Substitutions in a minibinder against a Bacillaceae flagellar protein

The target is a flagellar protein from Bacillaceae.

Target sequence: MENGIEKLKHLPLSLYRPIQKKQNDTSFQTLFQEKLTISKHARARLDERNIVISDEKWNLMEDRLSEAKQKGIQDALFLSNEGAFIISVKNSTLITAMNRKEAASQIFTNINGTILLD

Starting binder sequence: SLEEMIKKYIKGNIKFMKFLAKDAEPELREEGEKLIKKEENKVKTLDELQELQHKFFNVFLEWDKKEKAKQ

Predicted complex (target, then binder):
Amino acid sequence: MENGIEKLKHLPLSLYRPIQKKQNDTSFQTLFQEKLTISKHARARLDERNIVISDEKWNLMEDRLSEAKQKGIQDALFLSNEGAFIISVKNSTLITAMNRKEAASQIFTNINGTILLD
Amino acid sequence: SLEEMIKKYIKGNIKFMKFLAKDAEPELREEGEKLIKKEENKVKTLDELQELQHKFFNVFLEWDKKEKAKQ
């Protein structure tokens, strides 16, 4: 029989808490997730270039932001079918965005090792 | 040589930052281009490139803060 501390090490914290009505508790744990904000410049570029980021893709970007922070990365280039996104990891902020075609042209102009998410 | 590869990598990344600055609103472009012009010839190592990149993106972040404060 494991003691309670060992059980917690192997289970998500949410399973430890009673499920009575702890929606605020779930929101509290979500507040500790890295949230990605959008700068005004990036918003303008997304709108101008008709780059639509689905909720699913946004969640993935926030997960990758969290991973990048754990690895000590301070700035990152995220590449997707929707486009290329410059992220200040330190500030949890989307700095700018460009469409996929434009990003491909610029990445080839730079040394191939500038893709931080490869 | 490794040294030549590092120089090309630095040059390419600075060129990319210049593209990002030119793609920005006039005030943001001016600040970004000014920073790059001031600092680019001082960048000789990958650590120094990283520091310039942080400063460059901070130009965008500070501009964003100013723009959001204008409500």

All structures and outcomes here are computed rather than measured, so real binding may differ.

1. Problem: What does F60M, in the binder's third helix, do to the starting design? Solution: Predicted affinity falls sharply. F60 rests against the target's H41 and I95, whereas the methionine design cannot be placed reliably on the target. A flexible chain is probably a poor replacement for a flat ring here. The starting design remains the current lead.

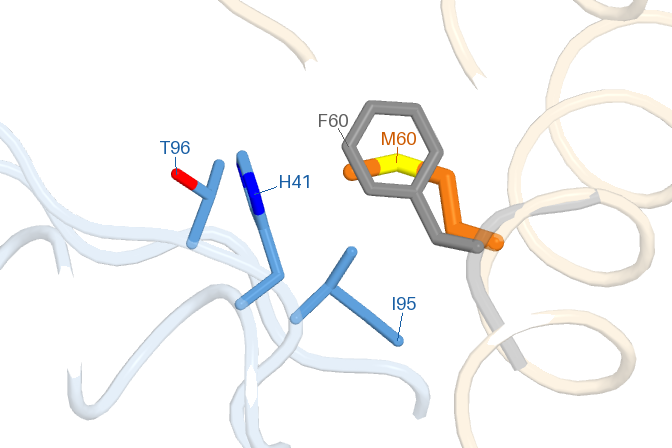
F60M with target H41, I95 and T96, showing the old side chain in gray, the new one in orange and target residues in blue. Dashes in these pictures mark polar contacts in a single prediction; the text counts only contacts that most of the models share.

2. Problem: How does L28F, in the binder's second helix, fare? Solution: It is strongly disfavored by the calculation and is dropped. L28 lies against target H41, and with phenylalanine no dependable binding arrangement emerges. The larger, stiffer side chain may crowd the histidine.

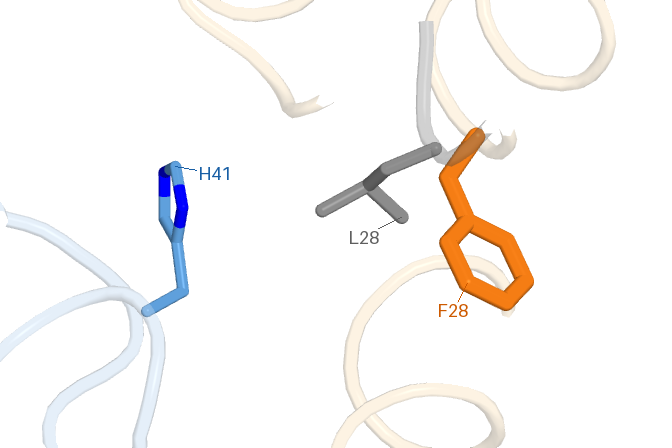
L28F beside target H41.

3. Problem: What follows from E25A, in the loop after the binder's first helix? Solution: Predicted affinity falls, so E25 stays. The glutamate hydrogen-bonds to target H41 and forms a salt bridge with target R45, while alanine hardly reaches either. Losing these polar links is the likely cost. Elsewhere, binder L20 gains contact with target I86, and binder F16 loses target M98.

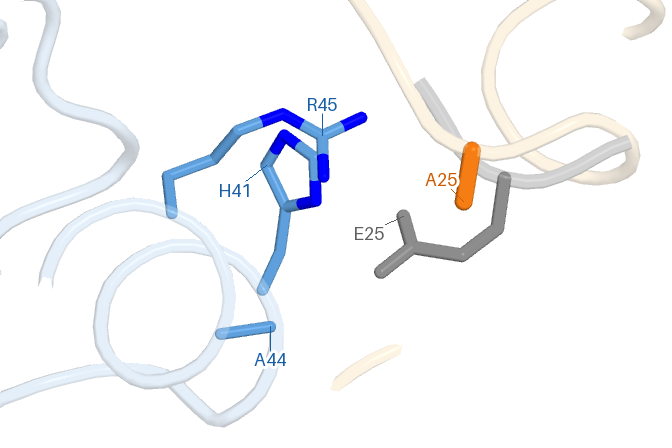
E25A with target H41, A44 and R45.

4. Problem: How does the design respond to D64E in its third helix? Solution: Predicted affinity drops steeply, and the current lead stands. D64 sits against target S39 and hydrogen-bonds to the backbone of target K40; with glutamate, the binder's placement is uncertain. Since the charge is unchanged, the shorter reach of aspartate seems to matter.

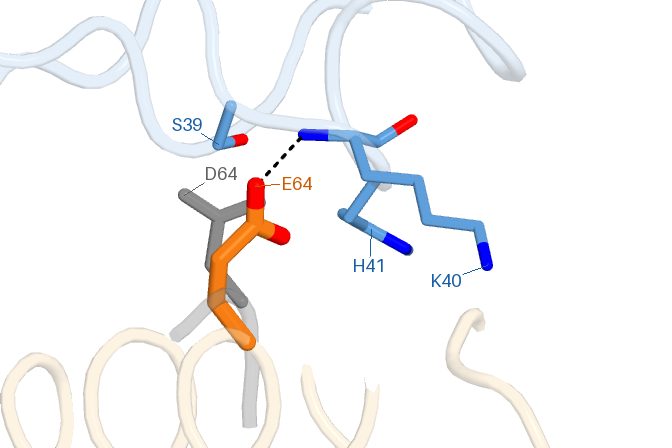
D64E with target S39, K40 and H41.

5. Problem: What is the effect of K68E, near the end of the binder's third helix? Solution: The calculation disfavors it, and K68 is retained. That lysine leans on target K40, but the glutamate design yields no trustworthy complex. An acid near a lysine might look attractive, yet it may sacrifice packing supplied by the longer side chain.

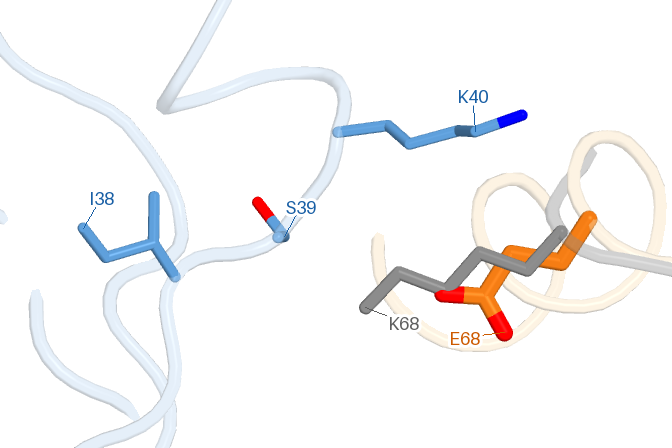
K68E with target I38, S39 and K40.

6. Problem: What happens with E67R, one binder position earlier? Solution: Predicted affinity falls a long way, and the substitution is set aside. E67 lies against target K40 and makes a backbone hydrogen bond to it. The arginine design has no well-defined placement, possibly because it brings a positive charge close to that lysine.

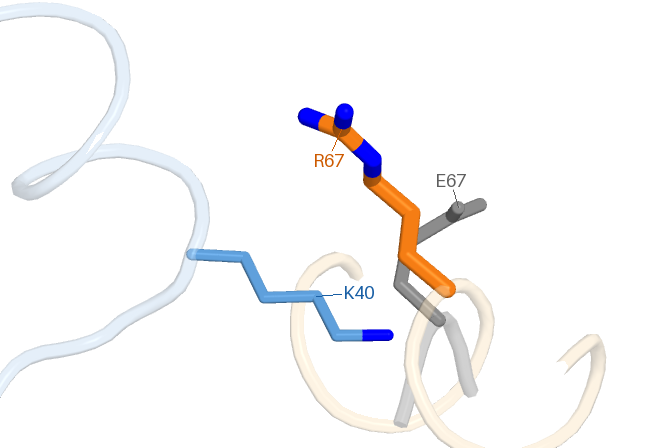
E67R beside target K40.

7. Problem: How does E67N compare with the current lead? Solution: It is disfavored by the calculation, so E67 stays. Asparagine only grazes target K40, giving up the packing and backbone hydrogen bond. Binder K68 also loses its packing with K40, as does binder H54 with target Q74. Both substitutions at position 67 suggest that a long, acidic side chain suits this spot.

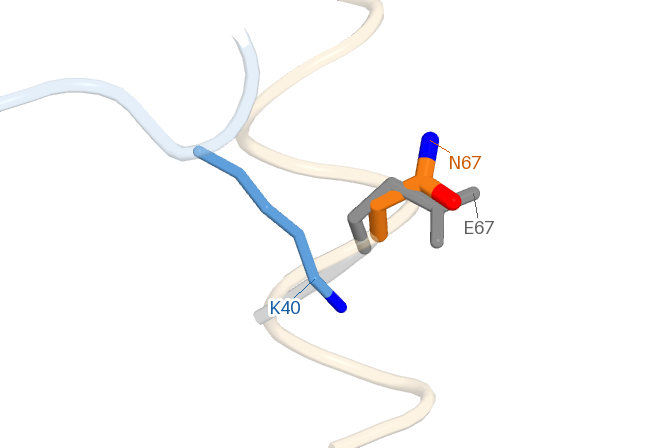
E67N beside target K40.

8. Problem: What does F60Y do in the binder's third helix? Solution: Predicted affinity is essentially unchanged, and the current lead keeps F60. Tyrosine meets target H41 and I95 just as phenylalanine does. Alongside the methionine result, this suggests that the aromatic ring matters and the hydroxyl is merely tolerated.

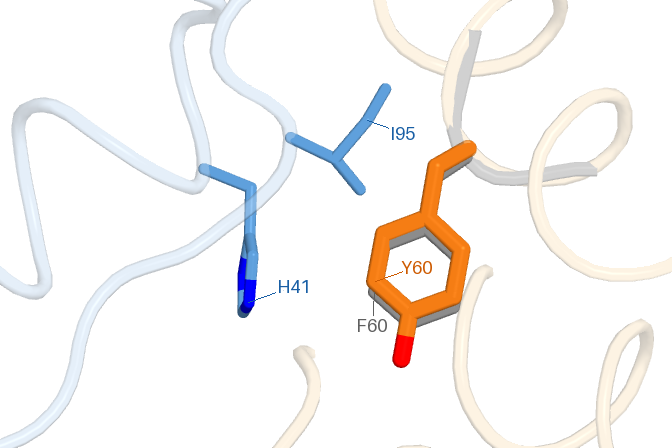
F60Y with target H41 and I95, the old binder superimposed on the new pose.

9. Problem: Where does L20W, in the binder's first helix, leave the design? Solution: Predicted affinity falls, and L20 is kept. Leucine only brushes target T96 and M98, and the tryptophan design cannot be positioned with confidence. The apparent gap may be too small or the wrong shape for so large a ring.

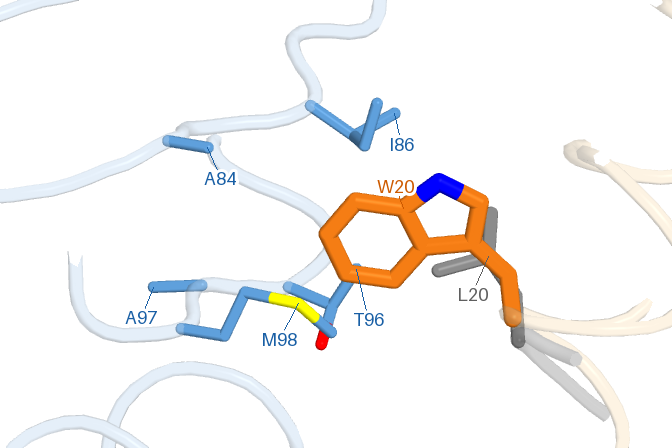
L20W with target A84, I86, T96, A97 and M98.

10. Problem: What comes of F57H in the binder's third helix? Solution: The calculation disfavors it, leaving F57 in place. Phenylalanine presses on target D75 and I86. Histidine keeps both contacts, adds a hydrogen bond to D75 and reaches target I95, while binder L61 loses its contact with I95. The new bond may not repay the cost of putting a polar ring against two isoleucines.

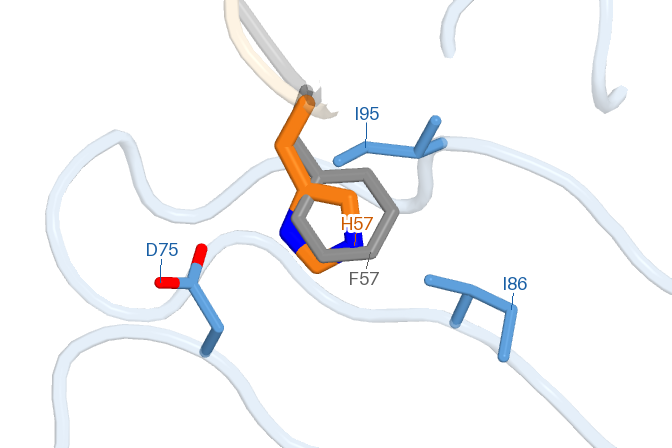
F57H with target D75, I86 and I95.

11. Problem: How does N13S, in the binder's first helix, turn out? Solution: Predicted affinity holds about level, and the substitution is not adopted. Asparagine scarcely meets target N110, whereas serine settles against it. This small contact apparently contributes little.

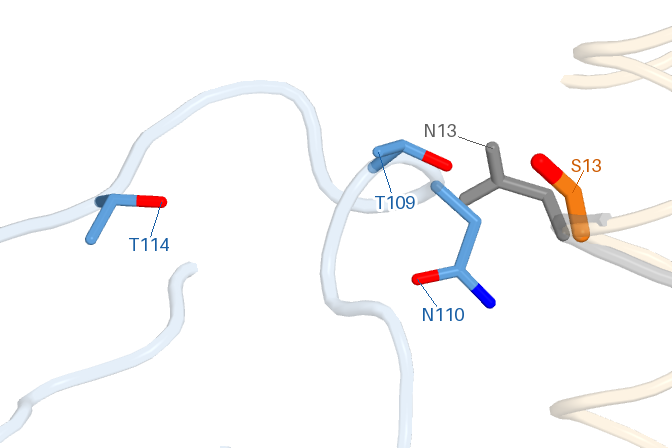
N13S with target T109, N110 and T114.

12. Problem: What is the effect of F19Y in the same binder helix? Solution: Predicted affinity rises, and this design becomes the current lead. F19 contacts target M98, E102 and Q106, while Y19 in this design keeps only Q106. A hydroxyl may suit the polar surroundings of E102 and Q106, but the contacts alone do not explain the gain.

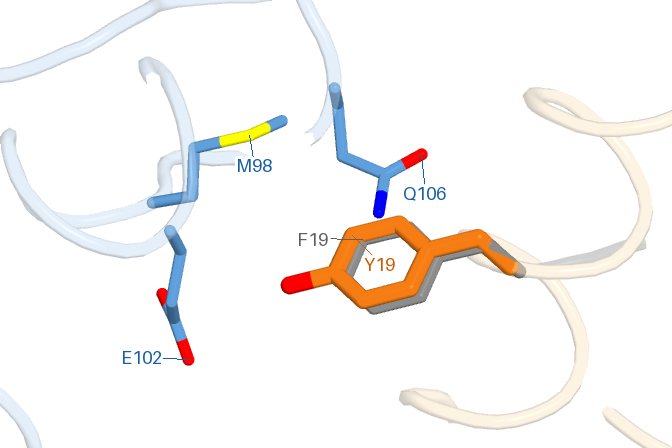
F19Y with target M98, E102 and Q106.

13. Problem: With Y19 carried forward, how does E25T in the binder's loop fare? Solution: It is disfavored by the calculation and is discarded. Threonine makes only glancing contact with target H41 and R45, losing the glutamate's hydrogen bond and salt bridge, although binder E67 regains its backbone hydrogen bond to target K40. Like alanine, threonine probably lacks the reach and charge this position needs.

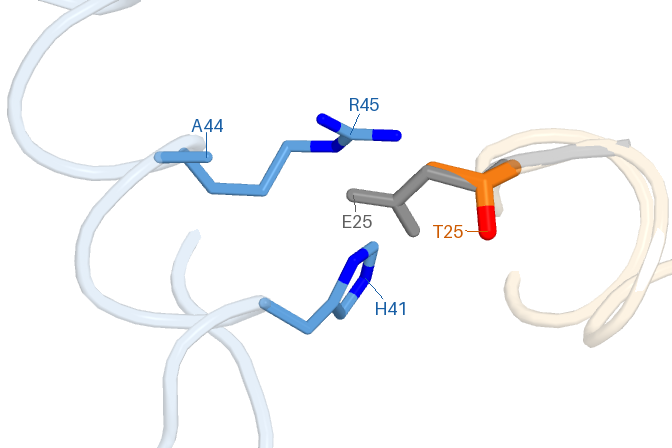
E25T with target H41, A44 and R45.

14. Problem: What does L49I, early in the binder's third helix, do? Solution: The calculation favors it, and I49 joins Y19 in the current lead. Neither leucine nor isoleucine has a lasting contact with the target. Further along the helix, binder F57 gains target I95, while binder L61 trades I95 for target S88. The branching of isoleucine near the backbone may subtly adjust how this helix sits.

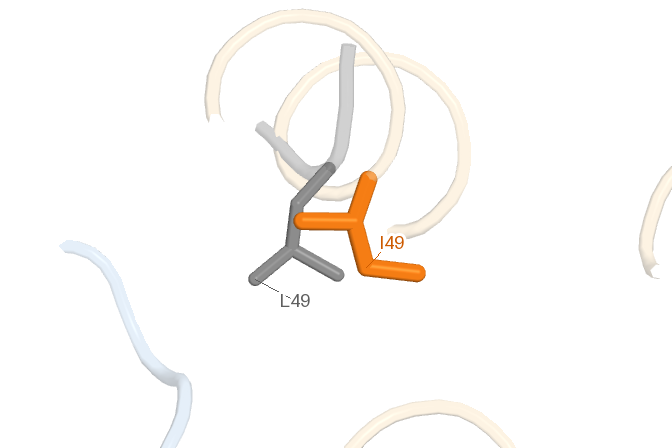
L49I, with no target residue near enough to draw.

15. Problem: What follows from L46P, near the start of the binder's third helix? Solution: Predicted affinity rises, and P46 is added to the current lead. Neither residue engages the target steadily, so contacts offer no explanation. Proline often fits the first turn of a helix and may stiffen the backbone here.

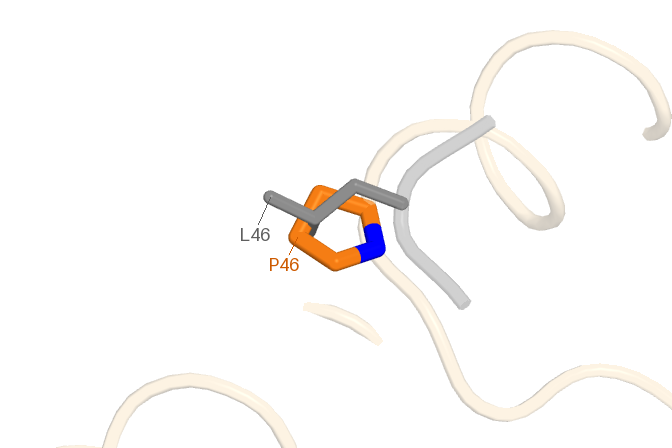
L46P, with no target residue close enough to show.

16. Problem: How does the design respond to G32A in its second helix? Solution: Predicted affinity barely moves, and the current lead keeps G32. Neither glycine nor alanine consistently touches the target. Binder Y9 gains target N110, binder F16 exchanges N110 for target I111, and binder Y19 loses the packing it has with target E102 in the current lead. These shifts may offset one another.

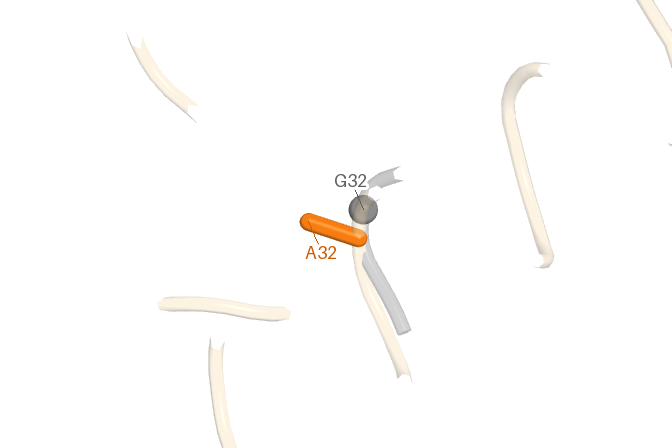
G32A, with no target residue near enough to appear.

The best design overall is design 15, which carries F19Y, L49I and L46P and is strongly favored over the start by the calculation.

Final binder sequence: SLEEMIKKYIKGNIKFMKYLAKDAEPELREEGEKLIKKEENKVKTPDEIQELQHKFFNVFLEWDKKEKAKQ

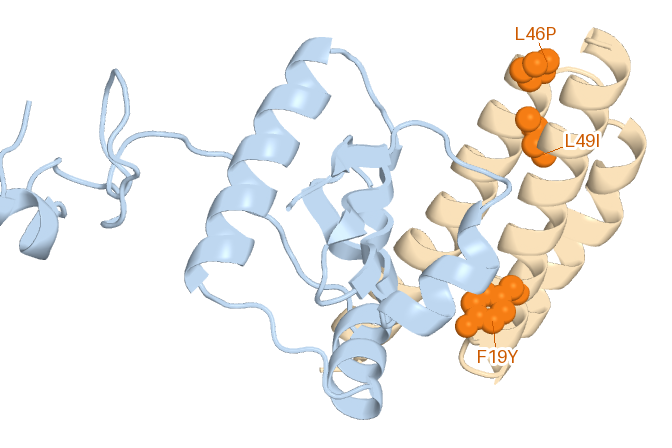
The whole final complex, with the target in pale blue, the binder in pale orange and the side chains that differ from the start as orange spheres.

What does this target want from a binder? The predictions favor a hydrophobic center, with binder F16, F57 and F60 covering target I86, I95 and M98, and binder L61 against target S88, N91 and T93. Position 60 does best with an aromatic ring, and position 57 prefers phenylalanine to histidine. Binder L28, F60 and W63 gather around target H41.

Around this center, the predictions favor polar side chains of matching length and charge. Binder E25 pairs with target H41 and R45, binder D64 with the backbone of target K40, and binder E67 and K68 lie against that same lysine. In the final design, binder Y19 hydrogen-bonds to target E102. Binder D23 engages target R45 and R49, and binder H54 engages target Q74 and D75, though no substitution tests either, nor binder F16 or W63.

The predictions disfavor bulky rings at binder positions 20 and 28, short neutral replacements for E25 or E67, a longer acid at 64, and charge reversals at 67 or 68. Away from the interface they favor I49 and P46, which may help by shaping the helix that carries much of the binding surface.